Q: What is the target?

A: A SnoaL-like domain-containing protein from Cytophagales. All structures and binding outcomes here are computed, not measured.

Q: The binder is a nanobody, and both chains are numbered sequentially.

Target: MDSYQAKKLVTDYIEAYNRFDVAGMMAPLHDEVTFRNVAGGEVSLTTHGKAEFQAQAEQAKQYFSQREQRVTDWQIADNRVEVLIDYSAVAAMDFPNGLKTGDTLQLQGKSVFQFADGKIIAIDDIS

Starting binder: QVQLVESGGGLVQPGRSLRLSCAASGYSLIGGILAWYRQAPGKQRELVASILDARAIYYADSVKGRFTISRDNGKNTVYLQMNSLKPEDTAVYYCNVYDKDYWGQGTQVTVSS

Predicted structure:
Amino acid sequence: MDSYQAKKLVTDYIEAYNRFDVAGMMAPLHDEVTFRNVAGGEVSLTTHGKAEFQAQAEQAKQYFSQREQRVTDWQIADNRVEVLIDYSAVAAMDFPNGLKTGDTLQLQGKSVFQFADGKIIAIDDIS
Amino acid sequence: QVQLVESGGGLVQPGRSLRLSCAASGYSLIGGILAWYRQAPGKQRELVASILDARAIYYADSVKGRFTISRDNGKNTVYLQMNSLKPEDTAVYYCNVYDKDYWGQGTQVTVSS
């Protein structure tokens, strides 16, 4: 897969995320996609396949009234795209850690994408 | 019906580790805000850790750096890895699905020499 095609798949995924468009997020995904959250060097959440990904993504829509992954850097290699992300969101509910409805959340993170059969087959969201 | 069942508690010496598990039935944990609380005798229940995803993980100051919350959506299970245990960590530990207010019955952790 060439770098233009890889960047387009990742861009389509991130733009769909920012629109709360789960179908758009799934369109560039391989049927066997794995998704992982990694925090502090440890895997904290994993989904396997589109069905688990869809269920996670649909439920995640209720927690924030606004969300944005803004790419600040791209590193593209054979079969691998890394992006640095400035993440922002507005809470739509009260969270157990004290974040209240309407509060903003801002962080920096990294996402790593891998590809098979012209689709995204692995996503690691690292913070 | 929805059930949350904690396991992995026990009696351990200070400095040792335990791993708590909470398995859910009748409800999918996918996408939920999951939490561990604890309650020591004579004290109010306190939040220990919570997780939505990598961007929304919280730890109480008293356990930060020692405890790790994680989830395995394929096993419908949330975990609490508790390292470097102290006598002050002695409590009943409860798992919780925060956004639905589901609670387990708890598992006892006792840290004593």
């Amino acid at each position: 897969m060439d770098s233009y095609q890889a960047k387009k798949l990742v861009t389509d995924y991130i733009e769909a995320y920012n629109r709360f468009d789960v179908a758009g997020m799934m369109a560039p995904l391989h049927d066997e996609v794995t998704f992982r959250n990694v925090a502090g060097g440890e895997v904290s959440l994993t989904t396997h396949g589109k069905a688990e990904f869809q269920a996670q993504a649909e439920q995640a829509k209720q927690y924030f009234s606004q969300r944005e992954q803004r790419v600040t850097d791209w590193q593209i290699a054979d079969n691998r795209v890394e992006v640095l992300i400035d993440y922002s969101a507005v809470a739509a509910m009260d969270f157990p850690n004290g974040l209240k409805t309407g509060d903003t959340l801002q962080l920096q993170g990294k996402s790593v994408f891998q590809f098979a059969d012209g689709k995204i087959i692995a996503i690691d969201d690292i913070s | 019906q929805v059930q949350l069942v904690e396991s992995g508690g026990g009696l351990v010496q200070p400095g040792r580790s335990l791993r708590l598990s909470c398995a859910a039935s009748g409800y999918s944990l996918i996408g939920g805000i999951l939490a561990w609380y604890r309650q020591a005798p004579g004290k109010q229940r306190e939040l220990v850790a919570s997780i939505l995803d990598a961007r929304a993980i919280y730890y109480a100051d008293s356990v930060k750096g020692r405890f790790t919350i994680s989830r395995d959506n394929g096993k419908n299970t949330v975990y609490l890895q508790m390292n470097s245990l102290k006598p002050e960590d002695t409590a009943v530990y409860y798992c919780n699905v925060y956004d639905k207010d589901y609670w387990g019955q708890g598992t006892q952790v006792t840290v004593s020499s």

Where is the site?

A: It spans a target helix carrying Q56 and Y63, strands carrying N37, Y87, L107 and D125, and the M93–N97 loop.

Q: Do S50→N, Y58→R and Y98→W together leave the binder's affinity intact?

A: No, predicted affinity drops sharply. The original residues all rest against the target's M93–N97 loop, but the mutant has no reliable pose, leaving the cause unclear.

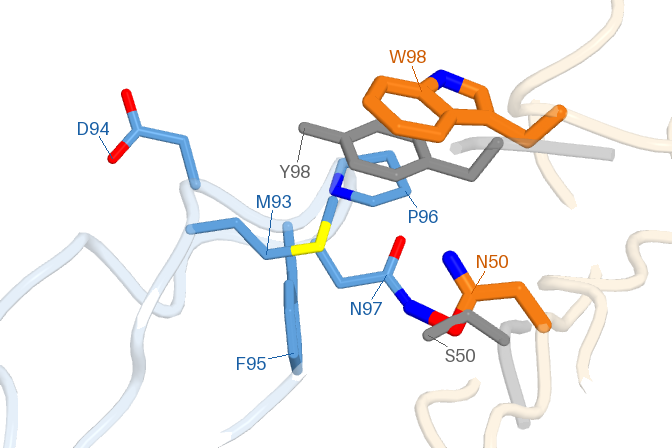
Y98→W and S50→N beside target M93–N97, with old side chains gray, new ones orange and target residues blue. These views use one predicted model apiece and draw its polar contacts as dashes; the discussion ignores those that don't recur across predictions.

Q: How do A54→L and Y98→M affect binding?

A: Very unfavourably in the model, with no dependable placement. In the baseline, CDR2's A54 makes backbone hydrogen bonds to target N37 and S127, where leucine may be too bulky. Methionine also removes CDR3's ring from the target loop.

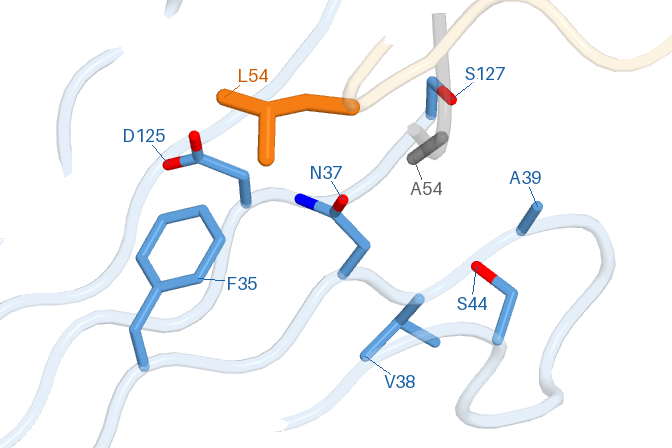
A54→L overlaid on the earlier pose, near target N37, D125 and S127.

Q: Would you expect R55→W and Y98→W to loosen the binder's hold?

A: No, the predicted hold tightens greatly, making this the baseline. In CDR2, W55 gives up arginine's salt bridge to target D125 but keeps Y87 and L107 and adds Q69, I85 and G109. That largely nonpolar pocket plausibly suits a broad ring. W98 keeps the hydrogen bond to target D94's backbone, though it loses M93.

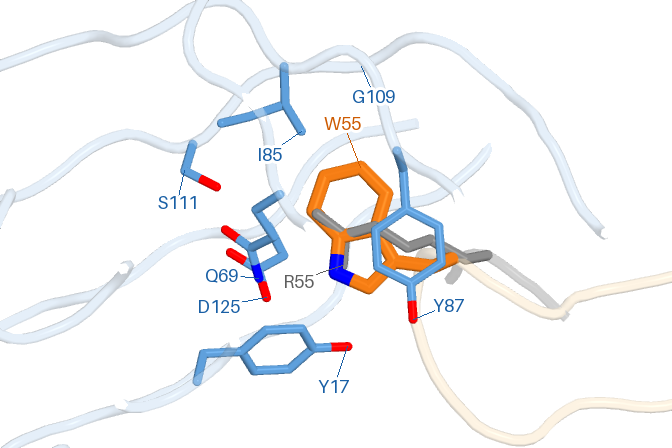
R55→W among target Q69, I85, Y87 and D125.

Q: Do I57→P and D99→E sacrifice binding strength?

A: Yes, predicted strength falls steeply. CDR3's E99 still hydrogen-bonds to target Y63 but no longer lies against it. P57 gains target A39, yet binder S50, I51 and L52 each lose a contact, perhaps because proline distorts CDR2.

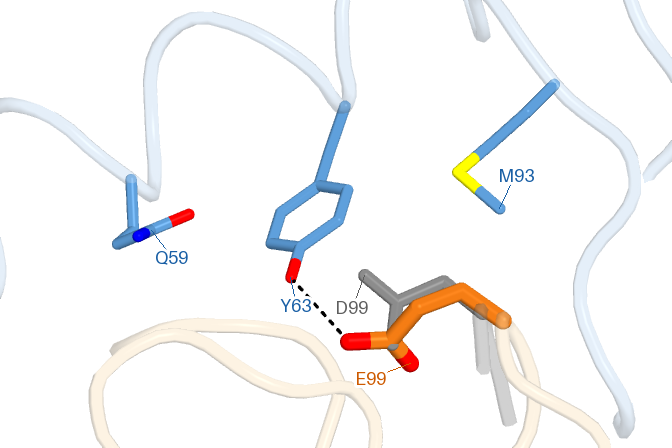
D99→E near target Q59 and Y63.

Q: What happens to binding with G31→A and A54→L?

A: It likely goes far down, and no convincing pose emerges. CDR1's G31 bonds to the target helix through its backbone and may have little spare room. A second loss involving L54 suggests crowding there, without isolating it.

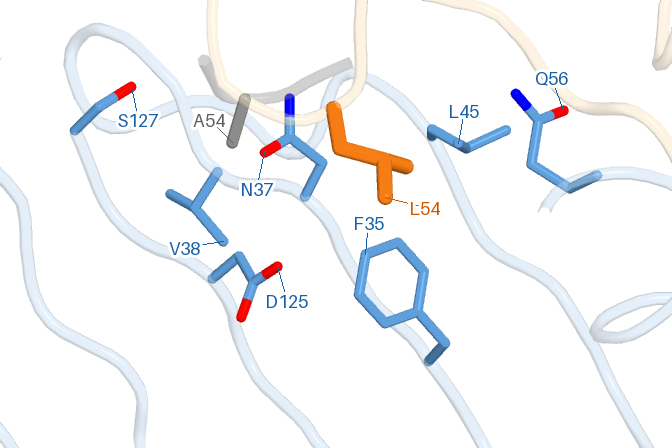
A54→L near target N37, D125 and S127.

Q: Does affinity survive G32→A and A54→G?

A: No, computed affinity drops heavily. Binder position 32 only grazes target Y63 either way. G54 bonds to target N37 but loses alanine's packing and its S127 bond, while binder D99 leaves Y63. Glycine may be too small or flexible here.

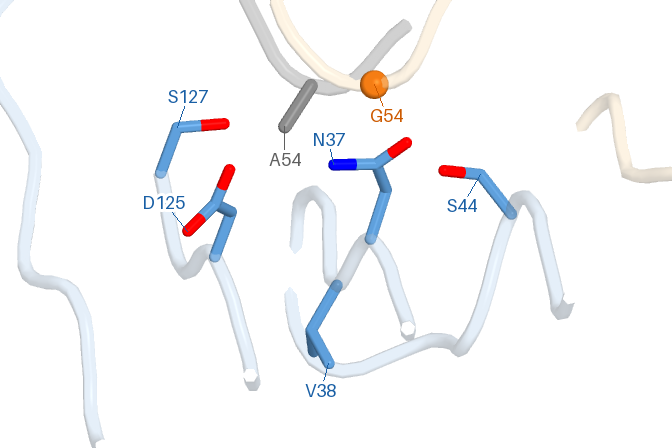
A54→G near target N37, D125 and S127.

Q: Characterise the effect of L52→F and D53→E.

A: Strongly unfavourable: predicted binding suffers and the pose is uncertain. Binder L52 fits against target Y63 and F64, while D53 just brushes N37. Enlarging both might overfill the space.

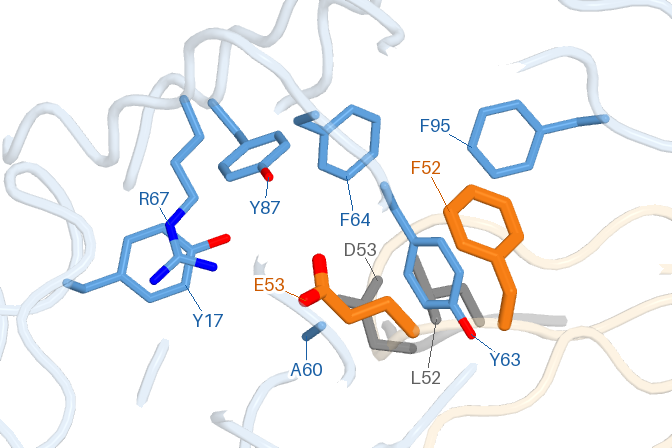
L52→F and D53→E near target Y63, F64 and Y87.

Q: Would G32→L and A56→L loosen the hold?

A: No, the modelled hold tightens, and both join the baseline. Two small, scarcely engaged residues now reach the target: L32 meets Q59, and L56 nestles against F64 and L105, a hydrophobic patch suited to leucine. Binder W55 also gains a hydrogen bond to target I126's backbone.

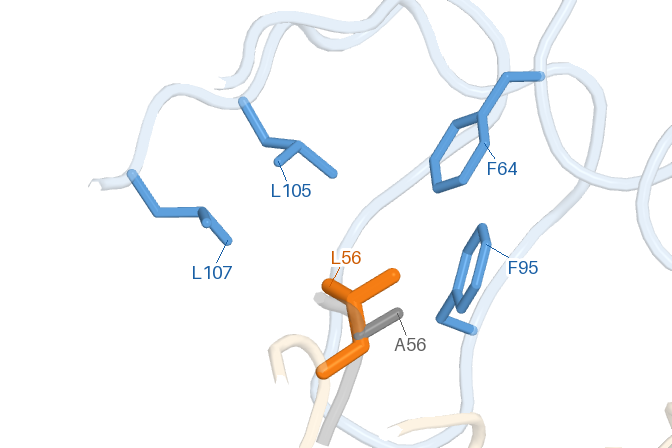
A56→L beside target F64, F95, L105 and L107.

Q: Do L52→V and W55→Q cost strength?

A: Yes, a great deal, by prediction. V52 keeps target Y63 and adds F95, but Q55 retains only Y87 and L107 of tryptophan's many partners. An underfilled pocket is the likelier explanation.

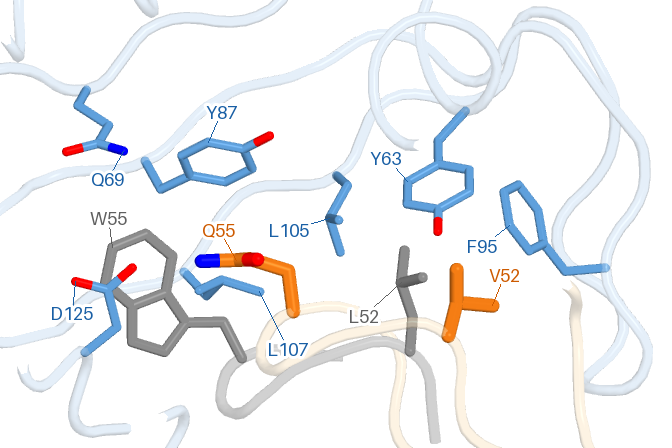
W55→Q and L52→V near target Y63, Y87 and L107.

Q: What happens with I57→K and Y58→L?

A: Binding is predicted to fall a long way. K57 gains a hydrogen bond to target N37, and L58 still touches N97. However, binder W55 loses its I126 bond and D99 its packing on Y63, hinting at a wider shift.

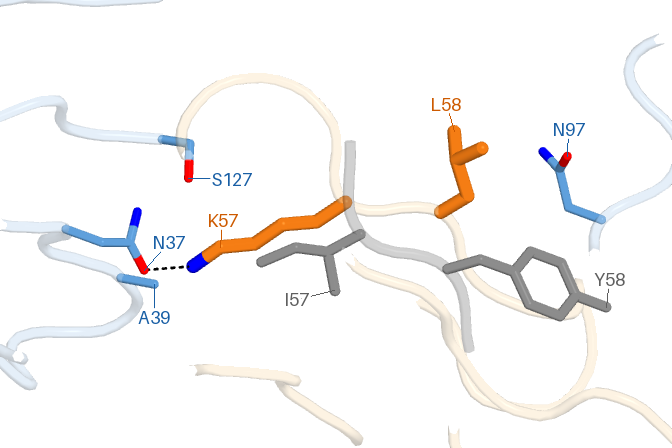
Y58→L and I57→K near target N37, A39 and N97.

Q: Do I51→S and W55→T leave affinity intact?

A: No, predicted affinity drops. S51 loses a marginal contact with target S44, and T55 reaches only Y87. Threonine seems too short for the pocket.

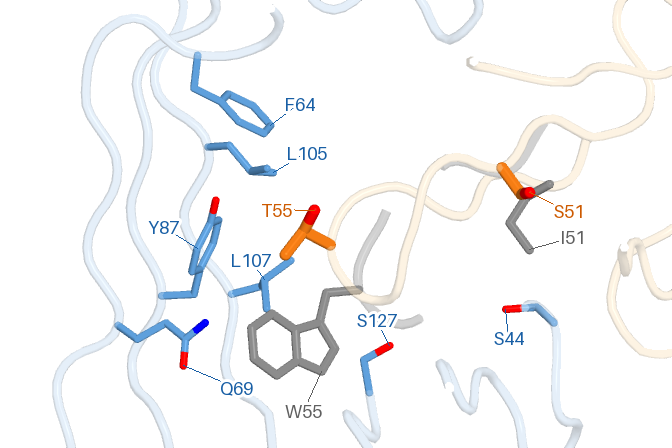
W55→T and I51→S near target S44, Y87 and L107.

Q: What is the effect of I30→Q, G31→Y and W98→T?

A: Modelled binding suffers badly. Y31 gains broad contact with the target, including L45, T47 and Q56. But Q30 loses isoleucine's grip on target E52 and Q56, and T98 keeps only P96, without the D94 bond. Those losses may outweigh the gain.

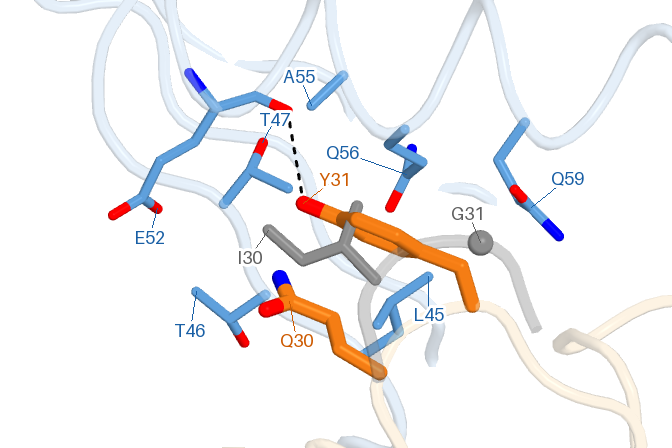
G31→Y and I30→Q near target L45, E52 and Q56.

Q: Would you expect W55→R and W98→Y to loosen the hold?

A: Yes, the predicted hold loosens greatly. R55 touches only target Y87 and L107, without its original salt bridge. Y98 still covers the target loop and bonds to D94, so position 55 probably matters more, though both revert together.

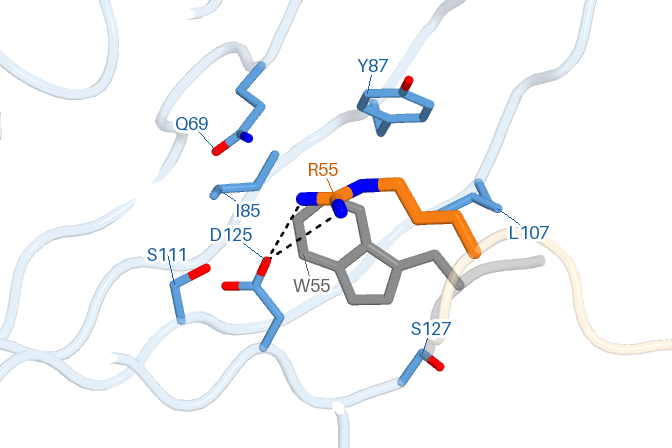
W55→R among target Y87, L107 and D125.

Q: Do D53→N, D99→N and K100→Y sacrifice strength?

A: No, predicted strength improves, and this becomes the baseline. N99 keeps aspartate's hydrogen bonds to target Q62 and Y63, while N53 and Y100 merely skim N37 and Q59. Binder I33 gains a backbone bond to Y63, though L32 eases off Q59. Removing three charges may make burial cheaper, but the contacts explain little.

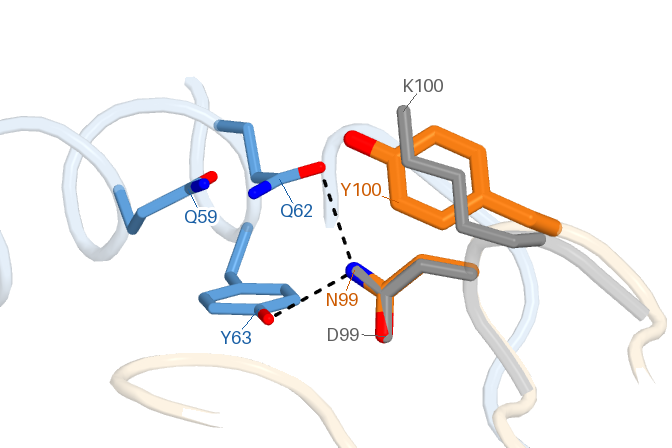
D99→N and K100→Y near target Q59, Q62 and Y63.

Q: What happens with L32→Q and N99→D?

A: Binding likely goes down. Q32 gains a hydrogen bond to target Q59, but D99 lacks the one to Q62, and binder I33 loses its bond to Y63. Aspartate reaches Q62 in an earlier baseline, so charge alone may not explain this.

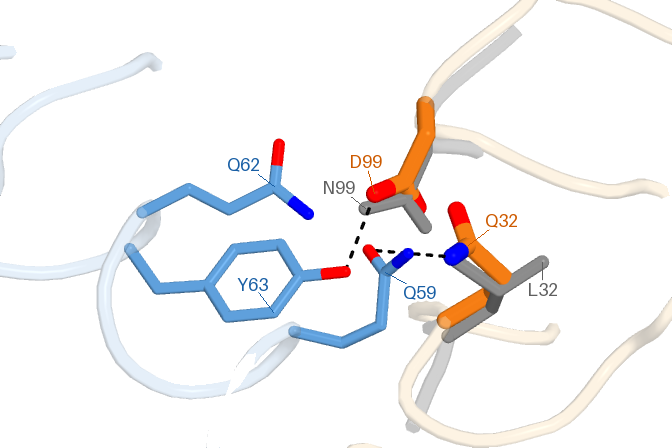
N99→D and L32→Q near target Q59, Q62 and Y63.

Q: Is affinity intact after L32→I and Y58→L?

A: No, computed affinity drops sharply. I32 brushes the target helix as leucine does, and L58 keeps target N97 and adds P96. The contacts don't account for the loss.

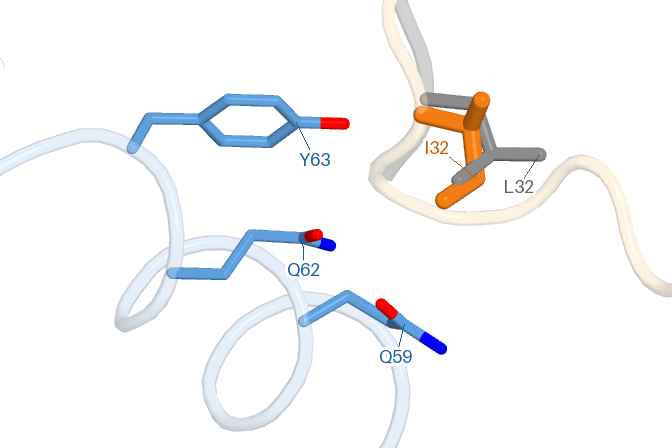
L32→I near target Q59, Q62 and Y63.

Q: Which design comes out best?

A: The one carrying G32→L, D53→N, R55→W, A56→L, Y98→W, D99→N and K100→Y. It has a confidently modelled interface and is predicted to bind far better than the start.

Its sequence: QVQLVESGGGLVQPGRSLRLSCAASGYSLIGLILAWYRQAPGKQRELVASILNAWLIYYADSVKGRFTISRDNGKNTVYLQMNSLKPEDTAVYYCNVWNYDYWGQGTQVTVSS

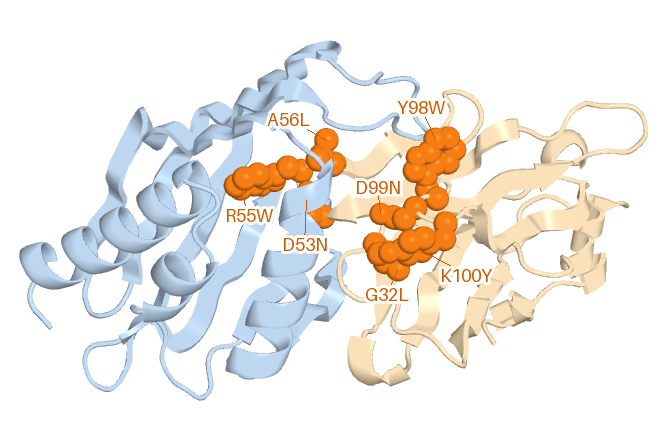
The final complex, target pale blue and binder pale orange, with changed side chains as orange spheres.

Q: What does this target want from a binder?

A: The predictions favour tryptophan at binder position 55, filling the pocket around target I85, Y87 and L107, and leucine at 56 against F64 and L105. They favour alanine at 54, beside target N37 and S127, and an aromatic at 98 that covers F95 and P96 and bonds to D94's backbone. Target Y63 is a hub, met by binder G31, I33, L52 and a short, polar N99.

Mutants with smaller or polar residues at 55, leucine or glycine at 54, or no aromatic at 58 or 98 all fare worse in the models, so those changes are best avoided. Because mutations always come in groups, each single-position preference remains an inference.